The starting design, a 71-residue minibinder, laid its first helix across a largely hydrophobic patch of the target and paired its first strand with the target's N-terminal strand. The target was a glycosyl transferase family 1 domain-containing protein from the Terrabacteria group, possibly just one domain of it.

Target sequence: MCVIPSFYESFGLVAIEAMACGCPVVASRVGGLSYTVEHGLTGLTVEPRQPERLAEGIRQVLGDEDFRRTLSNNASAPTASS

Starting design: PLSEEEILSLRREYLEKIAEAVREVPSDEDVHVFFDSREEKIVRKLFKILKREFLESGRRTKIRLRIIPPQ

Predicted complex (target, then binder):
């Protein structure tokens, strides 16, 4: 899994690349990450600058294999539109 | 904007909370944590300390530090 505890709005490409590889993303909800990572579907977004919120998201993904697999499948799935 | 001291404290807290979460959940899944290249020195130093704590506990850790250049 991939964790992006960004303070700044610069990591959207990293999230896209991780999701394309089927790597579930837990990211701070900042800038482009808010659009790149779809909370509850392709990954989790958490309030920025709140380490406890980030840790909670990590525990959810690590502790639930079915949830992790679902996020991975959604993140790497081709879109219906080209 | 955050002061240098506030940024350092927040970086440390992030790494500590991430390490706690990984330790609390019995999983062999790799956890890649991404930080900006501007923060590399501080983050690598803090991460070295946390890795020693994991090794001392006898639990495996799959936390991988990744440094990303700014776009």

All structures and binding outcomes here were predicted by computer, not measured. On the binder's helix, Leu10, Tyr14, Ile18 and Ala21 covered a target surface that included Phe7, Pro51, Leu54 and Ile58. Binder residues 30, 32 and 34 made backbone hydrogen bonds with target Met1 and Val3, while binder Lys17, Glu24 and Glu29 formed salt bridges with target Glu52, Arg59 and Arg68, respectively.

When it came to the first trial, D36A, predicted binding got better. Asp36, on the binder's first strand, had made no steady target contact, whereas alanine grazed target Glu9 and Phe11. Removing a negative charge near Glu9 may have helped. Binder Arg11 also gained a hydrogen bond to the backbone of target Pro5. This variant became the current lead.

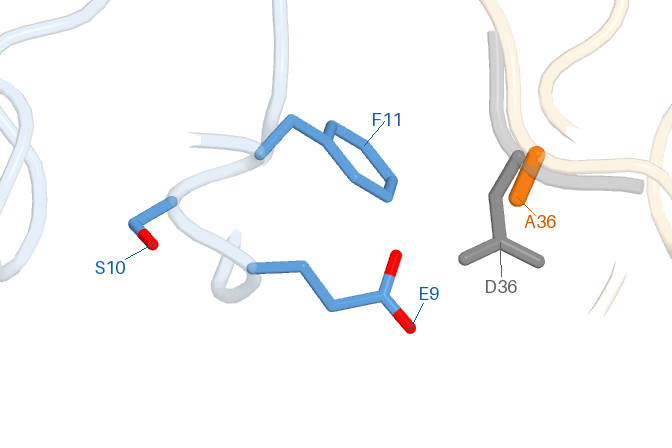
D36A beside target Glu9, Ser10 and Phe11, with the old side chain gray, the new one orange and target residues blue. Throughout, dashed lines are the polar contacts of just the one model drawn; the description keeps to bonds found in a majority of the models.

The R11N and V25F double mutant looked like a step backward in the prediction. On the helix, asparagine lost Arg11's contacts with target Pro5 and Phe7, perhaps for lack of reach. In the following loop, Phe25 kept valine's contacts with target Arg59 and Leu62 and added Gly63. Either mutation could have been responsible.

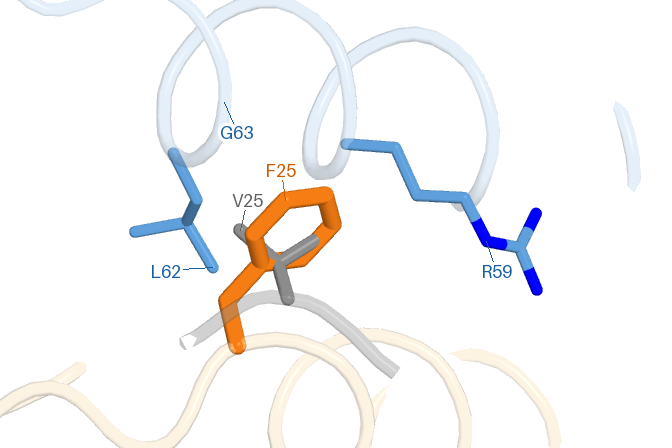
V25F with target Arg59, Leu62 and Gly63.

With I68V, the modelled complex seemed just as tightly bound. On the binder's second strand, valine rested against target Phe11 and Val14 as isoleucine had, so the extra carbon appeared dispensable. Ile68 stayed.

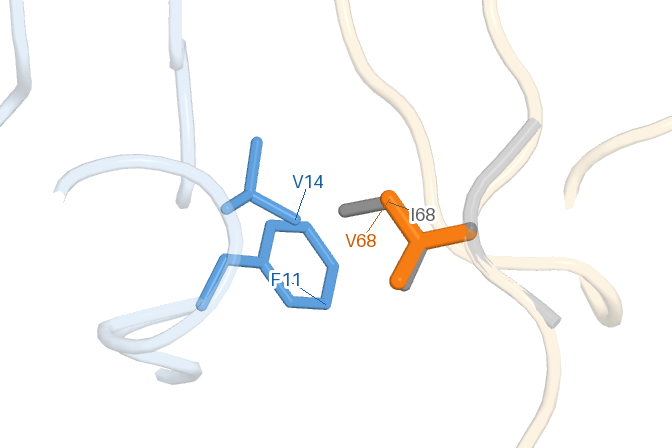
I68V with target Phe11 and Val14.

Set against the current lead, K17I was predicted to bind about the same. This helix position gave up its salt bridge to target Glu52 and instead lay against Pro51, Glu52 and Ala55. The bridge may have been worth little, as exposed ones often are. The mutation was not kept.

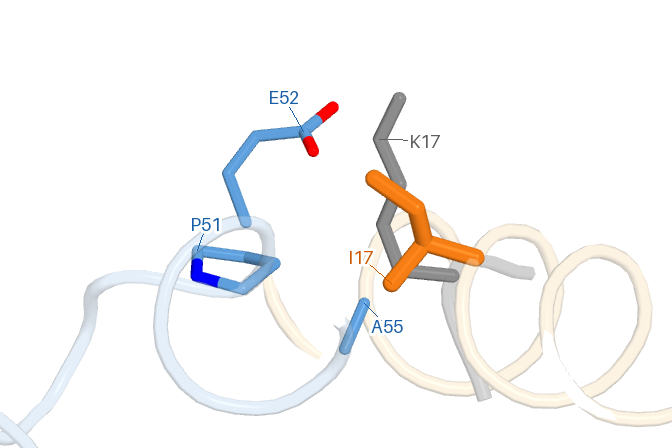
K17I with target Pro51, Glu52 and Ala55.

As for K17A with F34H, predicted binding stayed about where it was. Ala17 touched only target Pro51, again without the salt bridge. On the first strand, His34 preserved phenylalanine's contacts with target Cys2 and Val14 and its backbone pairing with Val3. The current lead was unchanged.

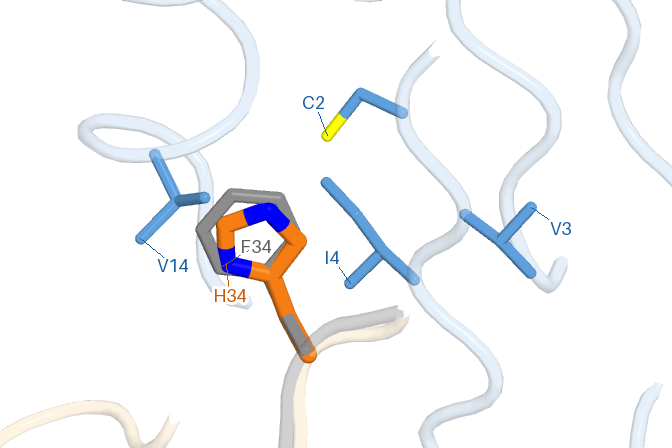
F34H with target Cys2, Val3, Ile4 and Val14.

The E13Y and A21F mutant looked like a large step backward in the model, which could not place it reliably on the target. Both sites were on the helix: Glu13 had leaned on target Pro51, and Ala21 had fitted against Ala55, Ile58 and Arg59. A ring may have been too bulky for alanine's space, though neither mutation was tried alone.

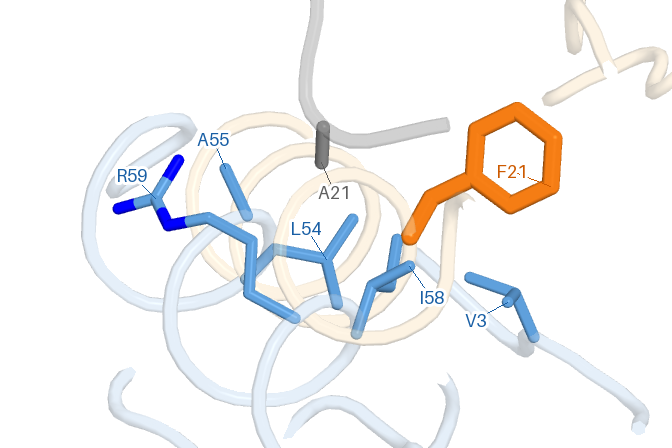
A21F, laid onto the earlier design's pose, with target Val3, Leu54, Ala55, Ile58 and Arg59.

With E29R, the predicted complex seemed about as tightly bound. In the loop before the first strand, Glu29 had bridged to target Arg68 and contacted Met1 and Leu62. Arginine sat near the like charge of Arg68 but formed a bridge to target Glu65, which may have compensated. Glu29 was retained.

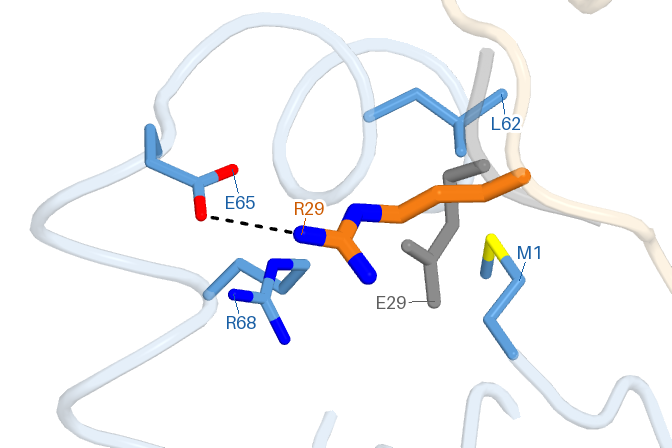
E29R with target Met1, Leu62, Glu65 and Arg68.

Compared with the current lead, the E24Q and V31T variant was predicted to bind far more weakly. On the helix, Gln24 still touched target Arg59 but lost the salt bridge. On the strand, Val31 had nestled against target Met1 and Leu62, while the more polar threonine only brushed Leu62. Binder Phe34 now paired with target Met1, and Ala36 with Val3, suggesting that the strand had slipped by two residues. Losing a hydrophobic anchor could explain this, but V31T was not isolated.

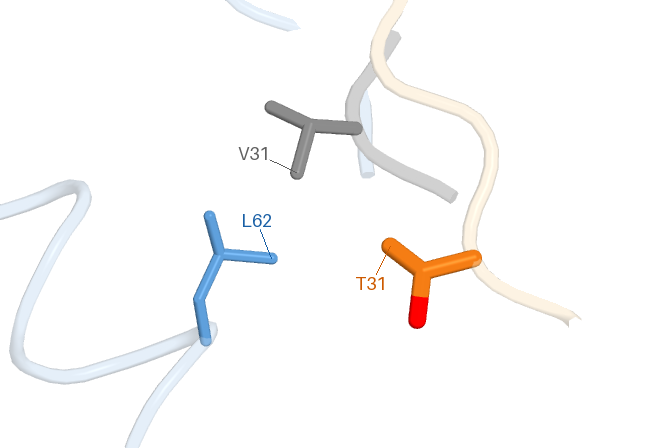
V31T beside target Leu62, with the old binder laid onto the new pose.

When it came to R11P with Y14K, predicted binding got much worse, and no dependable binding mode emerged. Arg11 had engaged target Pro5 and Phe7. Tyr14 had lain among target Pro5, Phe7, Pro51 and Leu54, hydrogen bonding to the backbone of Arg49 and Gln50. Proline tends to break helices, and lysine would bring charge into a hydrophobic site, so either could have done the damage.

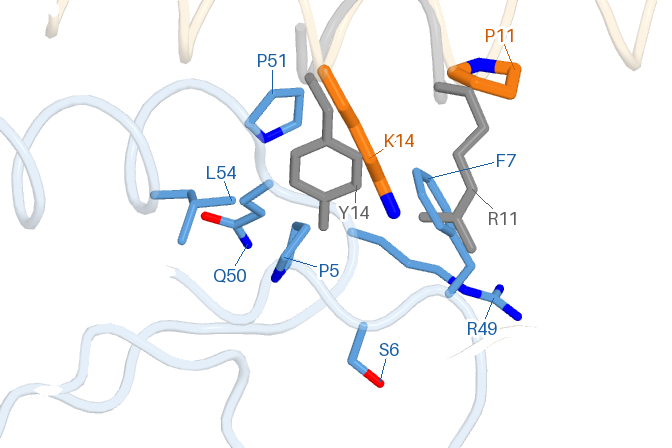
Y14K and R11P with target Pro5, Ser6, Phe7, Arg49, Gln50, Pro51 and Leu54.

The H32V mutant looked like a step backward computationally. Valine kept this strand position's backbone hydrogen bonds to target Met1 and Val3, so the local contacts did not explain the result. Farther away, binder Arg11 lost its bond to target Pro5, and binder Leu2 lost touch with target Phe7.

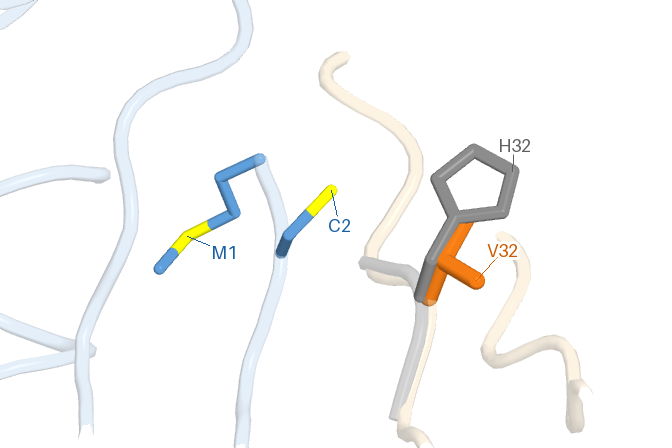
H32V with target Met1 and Cys2.

With E20R and F34H, the modelled complex seemed more tightly bound. Helix position 20 made no steady target contact as either residue. His34 kept phenylalanine's contacts and added a hydrogen bond to the backbone of target Val3, something a phenyl ring cannot offer. Binder Glu24 lost its bridge to target Arg59. F34H had brought no gain alongside K17A, and E20R was never tried alone, so neither could take the credit. Both were carried forward in the current lead.

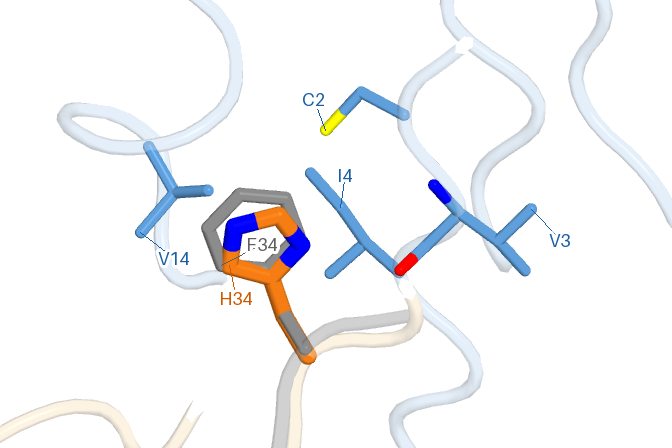
F34H with target Cys2, Val3, Ile4 and Val14.

Against that lead, A36F was predicted to bind far more weakly. Ala36 had sat against target Phe11, whereas phenylalanine only skimmed Ser6 and Glu9. Binder Arg38 lost its salt bridge to target Glu9, and binder Ile68 its contact with target Phe11. Together with the aspartate result, this suggested a site suited to a small, uncharged side chain.

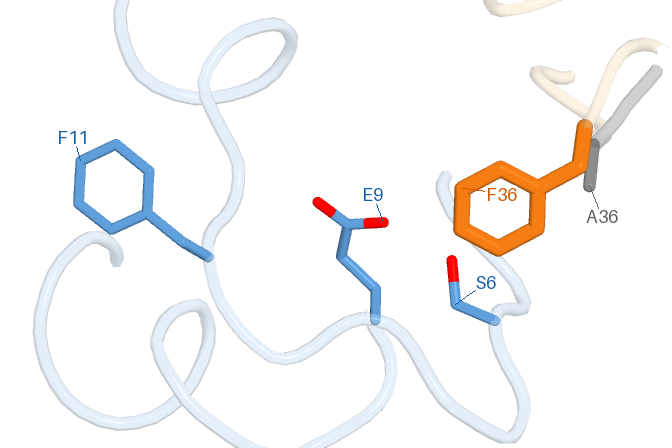
A36F with target Ser6, Glu9 and Phe11.

As for F35M, predicted binding got worse. Phe35, on the first strand, had packed against target Pro5, but methionine made only glancing contact with Pro5 and Phe11. A flat aromatic ring probably supported the proline better than a flexible chain did.

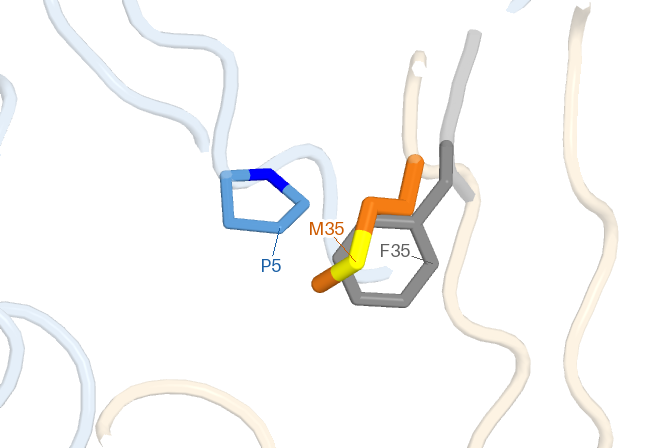
F35M with target Pro5.

The P26D and K41R mutant looked like a wash in the prediction. Neither the loop position 26 nor position 41 on the second helix touched the target steadily, before or after. Binder Glu24 regained its bridge to target Arg59 without evident benefit, and the pair was not kept.

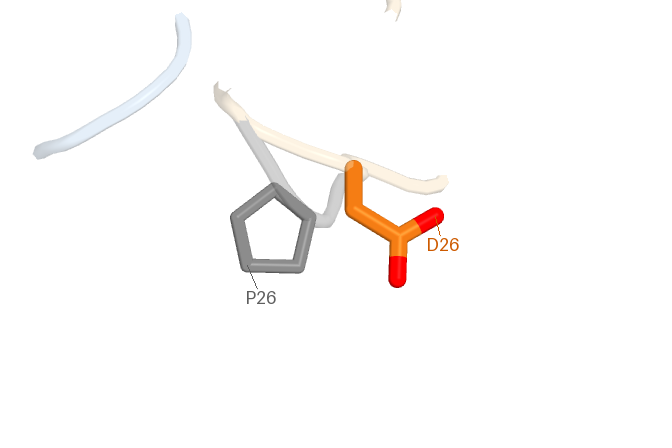
P26D, with no target residue close enough to be drawn.

With D30P and F35M, the computed complex seemed more loosely bound. Pro30, just before the first strand, kept aspartate's backbone hydrogen bond with target Met1, while Met35 again scarcely reached target Pro5. F35M alone had also fared worse, so it could have accounted for the loss.

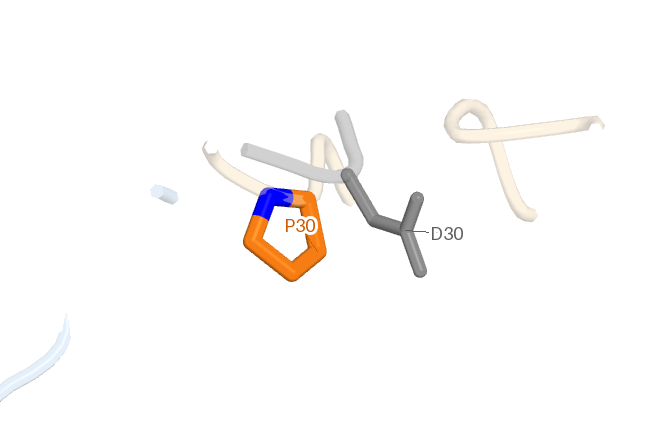
D30P, with no target residue near enough to be drawn.

Relative to the current lead, L2H was predicted to bind much more weakly. In the binder's N-terminal loop, Leu2 had packed against target Phe7 and Arg49. Histidine instead touched and hydrogen bonded to target Tyr8, and binder Ile7 and Arg11 lost their links to target Phe7 and Pro5, respectively. The new polar contact apparently could not replace the hydrophobic cover over Phe7.

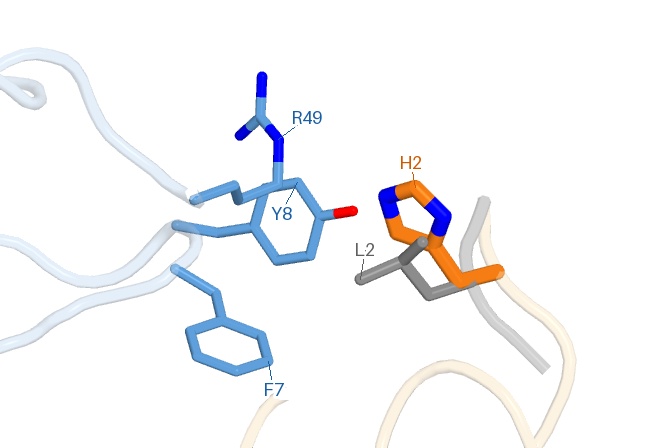
L2H with target Phe7, Tyr8 and Arg49.

When it came to R11G, predicted binding got worse. Glycine lost the hydrogen bond to target Pro5 and made only faint contact with Phe7. As with asparagine earlier, lost reach was a plausible cause, though glycine may also have loosened the helix.

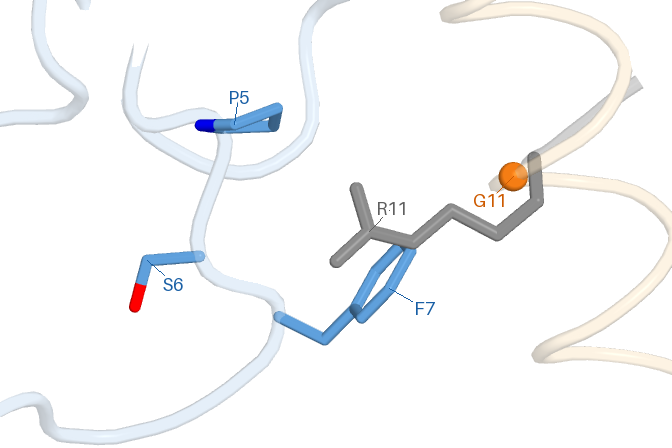
R11G with target Pro5, Ser6 and Phe7.

The best design overall carried D36A, E20R and F34H. It was predicted to bind far better than the starting design, with a confidently modelled interface.

Final design: PLSEEEILSLRREYLEKIARAVREVPSDEDVHVHFASREEKIVRKLFKILKREFLESGRRTKIRLRIIPPQ

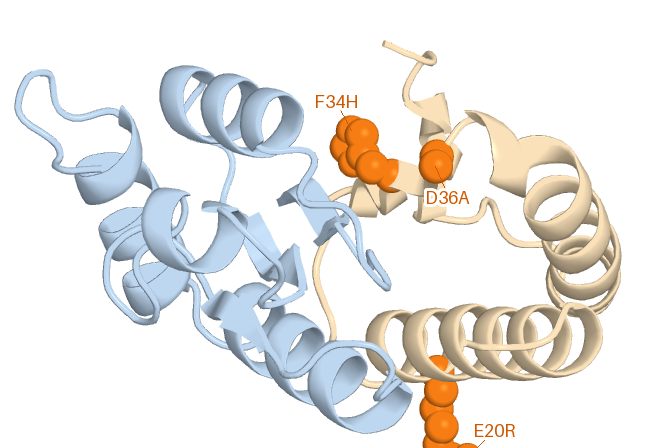
The whole final complex, with the target pale blue, the binder pale orange and side chains that differ from the start as orange spheres.

For this target, the predictions favored hydrophobic cover around its Pro5 and Phe7, joined to backbone pairing with its Met1 and Val3. On the binder, that meant leucine at 2, a long hydrogen-bonding arginine at 11, an aromatic ring at 35 and a small, uncharged residue at 36. Histidine was preferred to valine at 32, for unclear reasons. Tyr14, a small residue at 21 and hydrophobic Val31 also looked worth keeping, although that evidence came from paired mutations, as did the support for Arg20 with His34.

Binder positions 17, 26, 29, 41 and 68 tolerated the substitutions tried, and the salt bridges to target Glu52 and Arg68 appeared replaceable. The predictions argued against bulk or negative charge at 36, a polar residue at 2, a short side chain at 11 and methionine at 35, and more tentatively against charge at 14, bulk at 21 and polarity at 31.